Target, the ribonuclease P protein component from Candidatus Schekmanbacteria: MEKVNSLKPIERIKRNSEFKLVLGKGERVESGNLIFYFAENQLGFSRIGLSLSKKTGNAVKRNRIKRLIREVFRRKKKGFKKGYDIVVMCRKTIPEIKLTQMEIIFSRALSISKILQEENF
Starting binder, an 82-residue minibinder: DIEDEIKKAYENGDYEKYAKLAKKYGYSVAVHASGPDDFDMEDIDLDELEKNPEKFKKVAEAEKNGNGFVVLIPPSPPANAQ

This is the structural model for those sequences.
């Protein structure tokens, strides 16, 4: 049985104009050698676009990092206050990290941008 | 604003100045293109761009035609300024 943890095509930012819009108007946050941009959208759901430099590593390493970022996005998106377009860029070599470390990196960026719904005590 | 000055050089087609300013202030330049699954990023050699700015005209033309886009990437802040 295949694991259902990939993103739907509609949840990926693939158009150049949409990617550029997030870079232009979005809030920039750096965490763990990644650069995050967050922009509110009007779609009622969140999307993610990824762009990794070849300096990040070989194709195998880059694909692994992309899978980690997408998995964290998939797990966290239900907790977002609104629909957001998120761009994640990487220009540097990243040490080999696990999903739990990527979750910490991503969650720090989300917290700084105040994207997650607040929980009552 | 430094970033606006750098962007204005690109908008004016002065790619030699664009490269000089980006280098001076520690910015990076990359070209982003849609791949099958995600965007690919190609870093631009700013020394080569400064020496051969005509090569970059084709990149800028491709952006106008929707075949990728150029991104100016600010330097990371110092380690103790996060």
């Amino acid at each position: 049985m295949e694991k259902v943890n990939s993103l739907k095509p509609i949840e990926r930012i693939k158009r150049n104009s949409e990617f550029k819009l997030v870079l232009g108007k979005g809030e920039r946050v750096e965490s763990g050698n990644l650069i995050f941009y967050f922009a509110e959208n009007q779609l009622g759901f969140s999307r993610i676009g990824l762009s990794l430099s070849k300096k990040t590593g070989n194709a195998v390493k880059r694909n692994r990092i992309k899978r980690l970022i997408r998995e964290v996005f998939r797990r966290k998106k239900k907790g977002f206050k609104k629909g957001y377009d998120i761009v994640v860029m990487c220009r540097k070599t990243i040490p080999e990290i696990k999903l739990t470390q990527m979750e910490i990196i991503f969650s720090r960026a989300l917290s700084i941008s105040k994207i997650l719904q607040e929980e009552n005590f | 604003d430094i970033e606006d000055e750098i962007k204005k050089a690109y908008e004016n087609g002065d790619y030699e100045k664009y490269a000089k300013l980006a280098k001076k202030y520690g910015y990076s330049v990359a070209v982003h293109a849609s791949g099958p699954d995600d965007f690919d990023m190609e870093d631009i050699d700013l020394d080569e761009l400064e020496k051969n700015p005509e090569k970059f005209k084709k990149v800028a033309e491709a952006e106008k035609n929707g075949n990728g886009f150029v991104v100016l990437i600010p330097p990371s802040p110092p380690a103790n300024a996060q």

The site on the target combined a greasy patch with a strongly basic rim. Phe19 and Leu23, on a helix, offered nonpolar surface beside Asn16 and Lys20. Strand residues Leu50, Ser51 and Leu52 lay nearby, as did Met89, while Arg12, Lys66 and Arg70 supplied positive charge.

The starting binder met the helix with His32, Phe39 and Phe69, and Val71 reached Leu23. Asp38 formed salt bridges with the target's Lys66 and Arg70, and Glu63 formed one with Lys20. Phe39 also paired with Leu50 through the backbone, and Met41 sat against Ser51, Leu52 and Met89. The structures and binding changes described here are a computational model's predictions; none of them was observed in an experiment.

## Aspartate at position 66

The first mutant had aspartate in place of Gly66, a loop residue that only grazed the target's Asn16. Scored on predicted binding, the verdict was neutral, and glycine stayed. Asp66 made a backbone hydrogen bond to Asn16, but its new charge found no basic partner, which may be why nothing was gained.

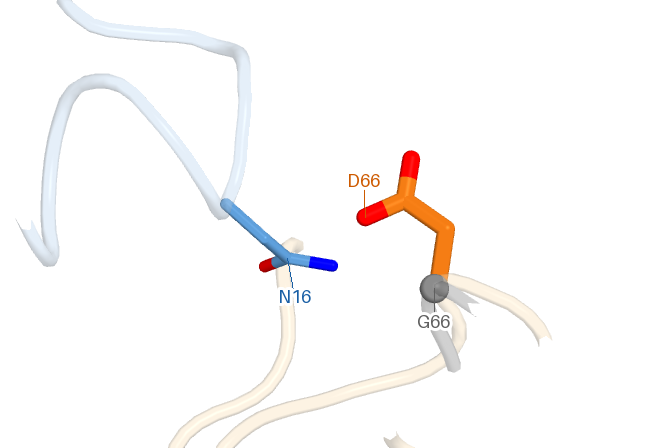
Aspartate in place of Gly66, near the target's Asn16; old side chain gray, new one orange, target residues blue. These views use one predicted model apiece and draw its polar contacts as dashes; the text counts only contacts that most of the models share.

## Tyrosines at positions 75 and 77

This mutant carried tyrosine in place of Pro75 and tyrosine in place of Pro77. Both prolines were in the C-terminal loop, making slight contact with the target's Arg28 and Glu30 respectively. With both tyrosines, the complex was predicted to be as stable as before, and the prolines were kept. Tyr75 touched Arg28 and Glu30 only lightly and Tyr77 held no steady contact, so the added aromatic surface probably went largely unused.

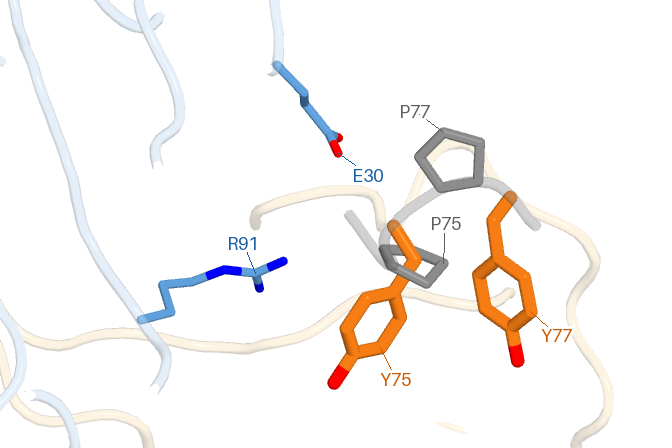
Tyrosines in place of Pro75 and Pro77, with the target's Glu30 and Arg91.

## Asparagine at position 68

Next came asparagine in place of Gly68, another loop residue at the fringe of the target's Asn16. The mutation was expected to leave affinity for the target intact, so it was not carried forward. Asn68 brushed Asn16 much as the glycine had; its polar side chain apparently found nothing new to hold.

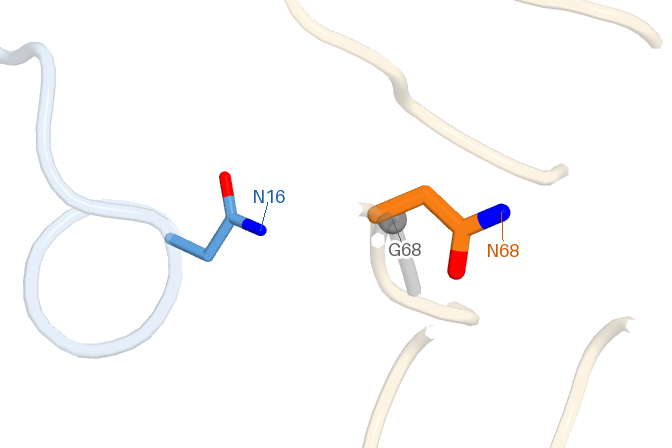
Asparagine in place of Gly68, near the target's Asn16.

## Aspartate at position 69

Here aspartate took the place of Phe69, a strand residue whose ring lay against the target's Asn16, Phe19 and Lys20. The predicted verdict was a loss, and Phe69 stayed. The model could not place the mutant reliably, so its contacts are unknown. A likely reason is that a small, charged side chain cannot replace an aromatic ring against Phe19.

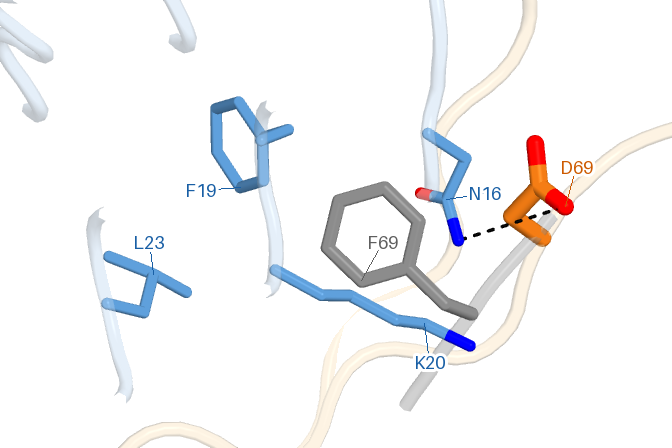
Aspartate in place of Phe69, with the target's Asn16, Phe19, Lys20 and Leu23.

## Aspartate at position 67

This mutant had aspartate in place of Asn67, a loop residue with no lasting contact to the target. The complex was predicted to be as stable as before, and asparagine was retained. Asp67 made no lasting contact either, which fits the flat result.

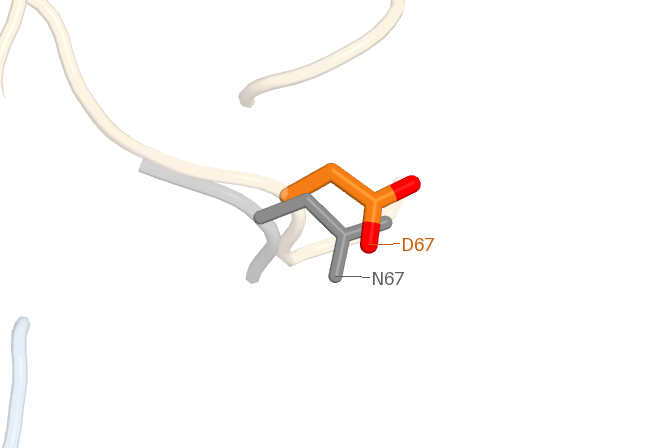
Aspartate in place of Asn67; no target residue is close enough to be drawn.

## Glutamate at position 38

Glutamate then replaced Asp38, the loop residue that packed on the target's Leu50 and Lys66 and formed salt bridges with Lys66 and Arg70. The longer acid was expected to leave affinity for the target intact, and the best design so far kept its aspartate. Glu38 held only the salt bridge with Arg70. Keeping a negative charge beside this basic rim may have offset the lost contacts.

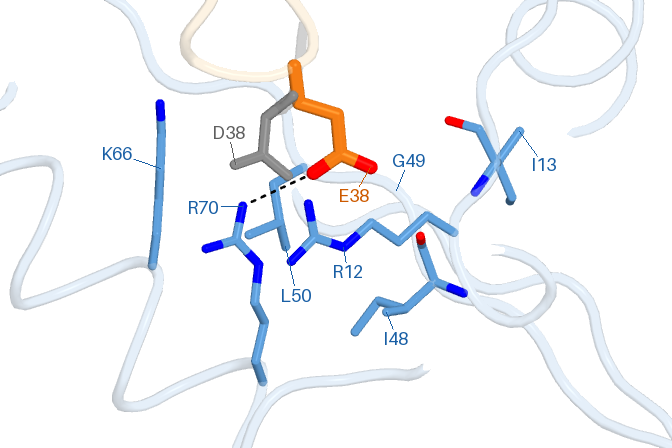
Glutamate in place of Asp38, with the target's Arg12, Ile13, Ile48, Gly49, Leu50, Lys66 and Arg70.

## Isoleucine at position 74

The next mutant had isoleucine in place of Pro74, a loop residue lightly touching the target's Arg28. It was predicted to bind less well, and proline stayed. No trustworthy placement emerged for the mutant, and so slight an original contact does not explain the loss.

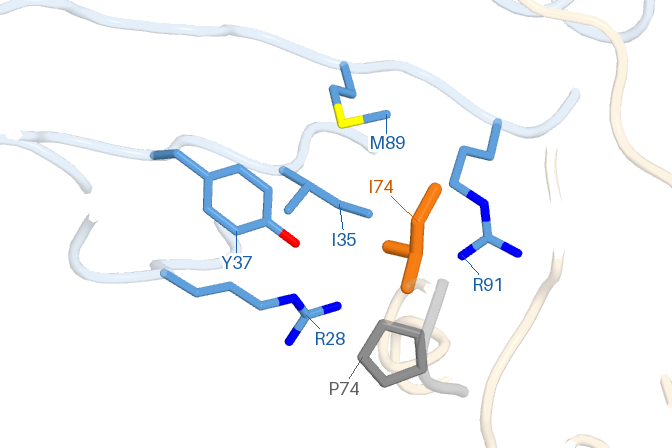
Isoleucine in place of Pro74, with the target's Arg28, Ile35, Tyr37, Met89 and Arg91.

## Glutamine at position 69

Position 69 was changed once more, with glutamine in place of Phe69 and its packing on the target's Asn16, Phe19 and Lys20. The complex was predicted to be less stable, so phenylalanine remained. The model again gave no dependable arrangement. Glutamine has length but no nonpolar ring, a plausible weakness opposite Phe19.

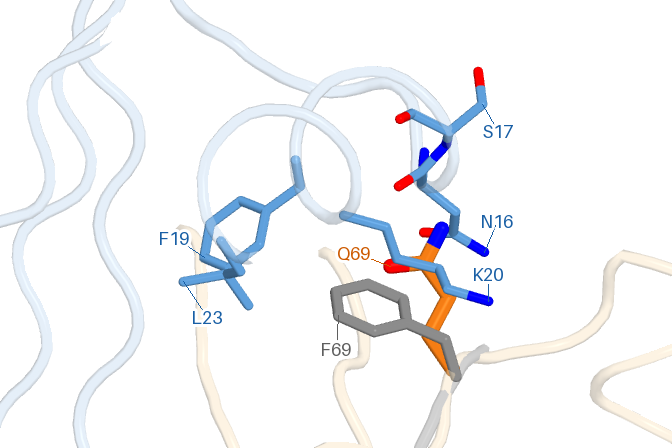
Glutamine in place of Phe69, laid onto the earlier design's pose, with the target's Asn16, Ser17, Phe19, Lys20 and Leu23.

## Asparagine at position 43 with tyrosine at position 69

Two mutations were combined here: asparagine in place of Asp43, which hydrogen-bonded to the target's Ser53, and tyrosine in place of Phe69, which packed on Asn16, Phe19 and Lys20. The pair was expected to lower affinity for the target greatly, and neither was kept. The mutant's placement was too uncertain to read contacts from, and this trial alone cannot divide the blame.

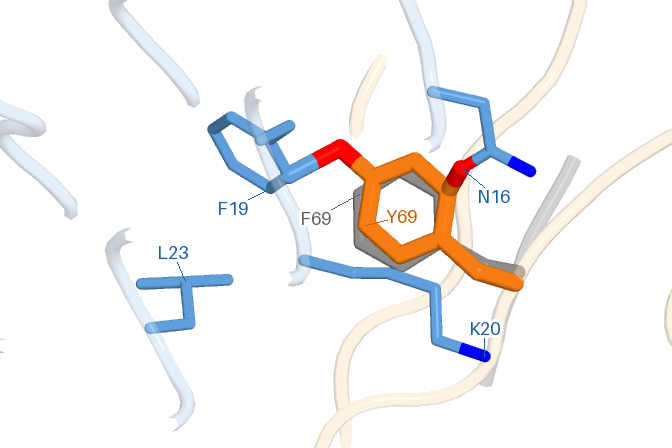
Tyrosine in place of Phe69, with the target's Asn16, Phe19, Lys20 and Leu23.

## Leucine at position 32

This mutant had leucine in place of His32, a strand residue that packed on the target's Phe19 and hydrogen-bonded to Ser51. The predicted verdict was a large gain, and leucine was carried forward in the new best design. Leu32 gave up the bond to Ser51 but still packed on Phe19, while Phe39 now reached Arg15 as well. A nonpolar side chain probably suits this greasy patch better than histidine.

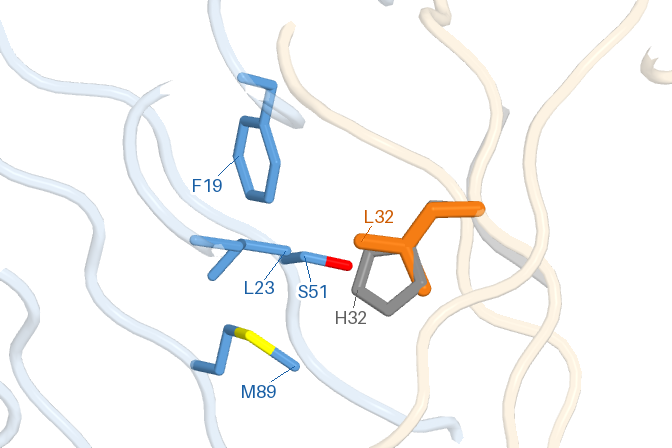
Leucine in place of His32, with the target's Phe19, Leu23, Ser51 and Met89.

## Isoleucine at position 32 with aspartate at position 39

The next mutant paired isoleucine in place of Leu32, which packed on the target's Phe19, with aspartate in place of Phe39. Phe39 packed across Ile13, Lys14, Arg15, Asn16 and Phe19, with backbone hydrogen bonds to Leu50 and Ser51. With both changes the complex was predicted to be far less stable, and both were dropped. Ile32 still met Phe19. Asp39 gained a salt bridge with Arg70 but left the helix, so losing the ring's broad packing is the likelier cause, though the two were not separated.

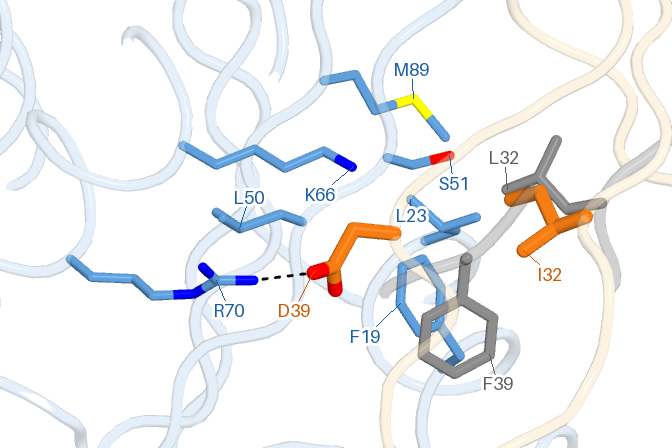
Aspartate in place of Phe39 and isoleucine in place of Leu32, with the target's Phe19, Leu23, Leu50, Ser51, Lys66, Arg70 and Met89.

## Tyrosine at position 69, alone

Tyrosine now replaced Phe69 by itself, in the design carrying Leu32; the phenylalanine still packed on the target's Asn16, Phe19 and Lys20. The mutation was expected to lower affinity for the target greatly, and it was rejected. Tyr69 packed only on Lys20, and the binder's Glu63 lost its salt bridge with that lysine. The added hydroxyl, polar and slightly bulky, probably fits poorly here.

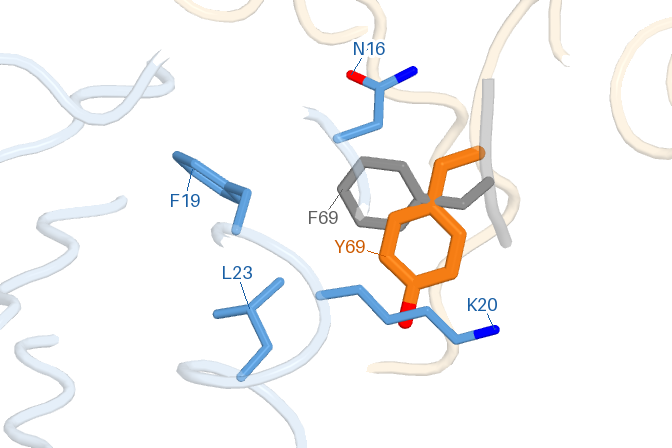
Tyrosine in place of Phe69, with the target's Asn16, Phe19, Lys20 and Leu23.

## Aspartate at position 67, with Leu32 present

Aspartate in place of Asn67 was tried in the newer design, where the asparagine still had no steady hold on the target. The predicted verdict was neutral, and Asn67 stayed. The aspartate merely skimmed Asn16, too little contact for much effect.

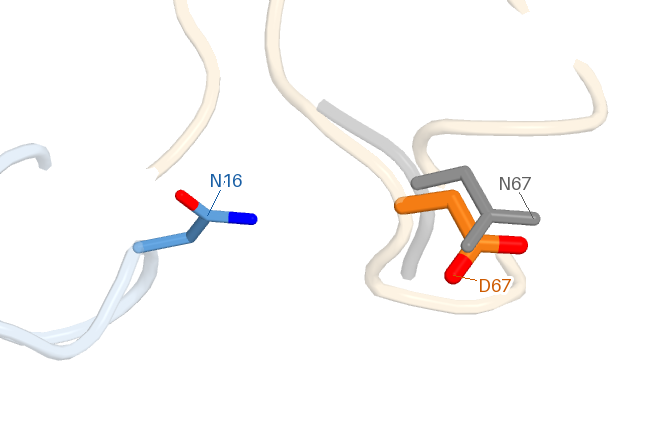
Aspartate in place of Asn67, near the target's Asn16.

## Valine at position 73 with lysine at position 74

This mutant had valine in place of Ile73, which packed on the target's Met89 and Arg91, and lysine in place of Pro74, which packed on Arg28 and bonded to it through the backbone. With both, the complex was predicted to be as stable as before, and neither was adopted. Val73 kept Arg91 but lost Met89; Lys74 kept the backbone bond. That surviving bond may have helped hold the edge in place.

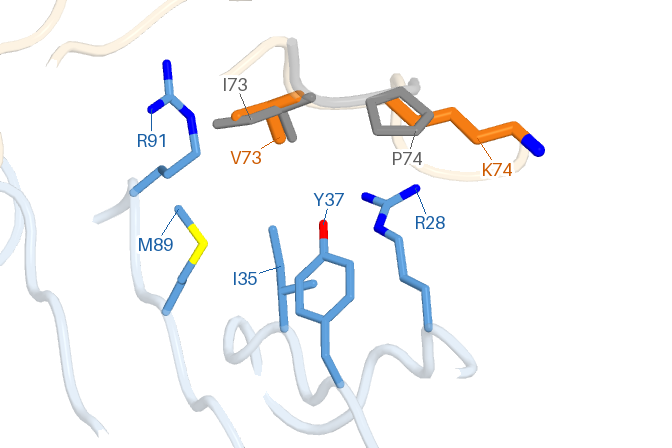
Valine in place of Ile73 and lysine in place of Pro74, with the target's Arg28, Ile35, Tyr37, Met89 and Arg91.

## Asparagine at position 33 with tyrosine at position 71

Two strand residues changed together: asparagine in place of Ala33, which grazed the target's Asn16, and tyrosine in place of Val71, which packed on Leu23. The pair was expected to raise affinity for the target, and both entered the new best design. Asn33 hydrogen-bonded to Asn16. Tyr71 kept Leu23, added packing on Tyr37 and Met89, and hydrogen-bonded to Tyr37. Its larger aromatic surface is a plausible source of the gain, but the two contributions were not separated.

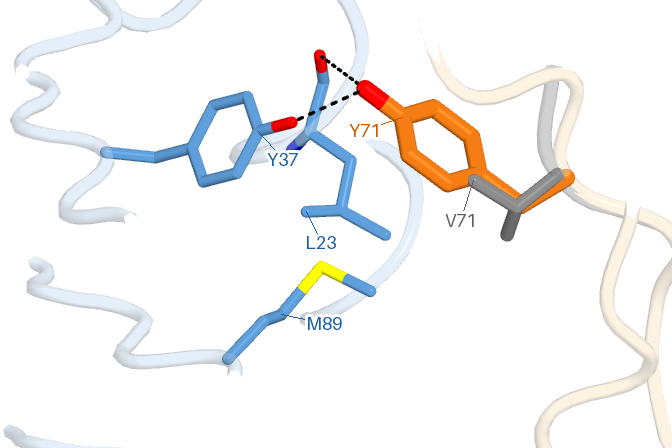
Tyrosine in place of Val71, with the target's Leu23, Tyr37 and Met89.

## Leucine at position 39

Leucine next replaced Phe39, which packed on the target's Ile13, Lys14, Arg15, Asn16 and Phe19 and made backbone hydrogen bonds to Leu50 and Ser51. The predicted verdict was a large loss, and phenylalanine stayed. No reliable pose was available for the mutant. Leucine is nonpolar too, so the shortfall probably lies in its smaller, non-aromatic side chain.

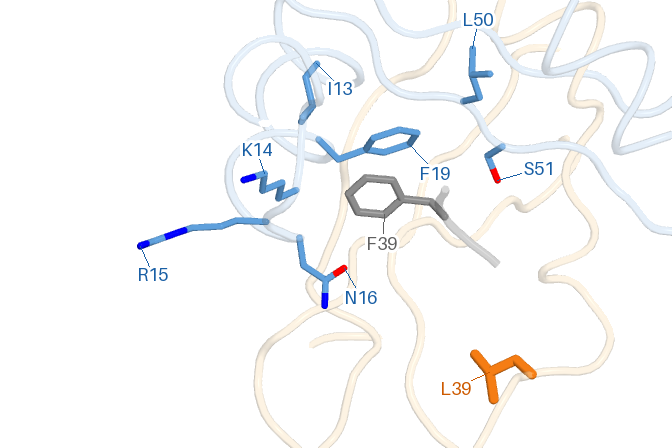
Leucine in place of Phe39, laid onto the earlier design's pose, with the target's Ile13, Lys14, Arg15, Asn16, Phe19, Leu50 and Ser51.

## Methionine at position 77

Methionine in place of Pro77 changed a loop residue that just reached the target's Glu30. The complex was predicted to be as stable as before, and proline was kept. Met77 touched Glu30 equally faintly; a nonpolar side chain has little to offer an acid.

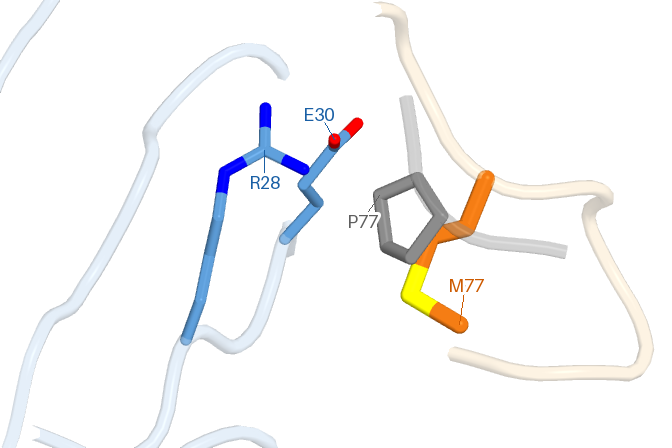
Methionine in place of Pro77, with the target's Arg28 and Glu30.

## Isoleucine at position 75

The next mutant had isoleucine in place of Pro75, which made slight contact with the target's Arg28. It was expected to lower affinity for the target, and it was discarded. Ile75 held no steady contact, and Tyr71 no longer packed on Met89. These small shifts do not fully explain the loss.

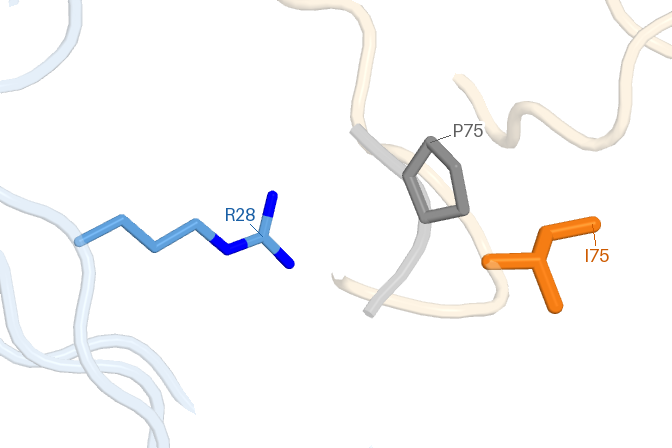
Isoleucine in place of Pro75, near the target's Arg28.

## Glutamine at position 69, with Tyr71 present

Glutamine in place of Phe69 was tested in the latest design, where the ring packed on the target's Leu23 as well as Asn16, Phe19 and Lys20. The predicted verdict was a large loss, and Phe69 remained. Gln69 kept Asn16 and Lys20 but lost Phe19 and Leu23, the nonpolar pair that a polar amide is poorly suited to cover.

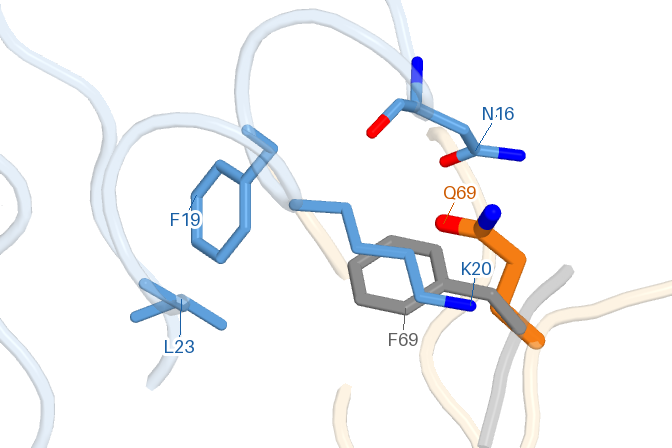
Glutamine in place of Phe69, with the target's Asn16, Phe19, Lys20 and Leu23.

## The final design

The overall best was the design with Leu32, Asn33 and Tyr71, predicted to bind far better than the starting binder: DIEDEIKKAYENGDYEKYAKLAKKYGYSVAVLNSGPDDFDMEDIDLDELEKNPEKFKKVAEAEKNGNGFVYLIPPSPPANAQ

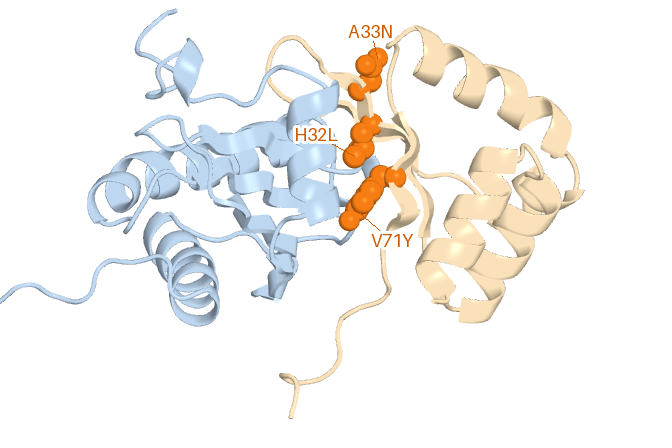
The whole final complex, target pale blue and binder pale orange, with the side chains that differ from the start as orange spheres.

## What this target wants from a binder

The predictions favor a nonpolar, largely aromatic center against the target's Phe19 and Leu23. Position 69 wants phenylalanine: aspartate, glutamine and tyrosine all lost. Position 39 also favors phenylalanine, since leucine lost heavily, as did aspartate when paired with Ile32. At position 32, leucine was strongly preferred to histidine.

Asparagine at 33 and tyrosine at 71 are worth keeping together, as their separate values are unknown. Around this center, acids suit the basic rim. Position 38 accepted aspartate or glutamate, while Asp37 and Glu63 formed salt bridges in the final model but were never varied.

Positions 66, 67 and 68 tolerated the polar changes tried without rewarding them. Position 77 was similarly indifferent to methionine, and to tyrosine alongside Tyr75. Isoleucine is best avoided at 74 and 75, for reasons the contacts leave unclear; lysine at 74 was tolerated together with Val73. Above all, the predictions advise against putting polar or charged groups where Phe69 meets the helix.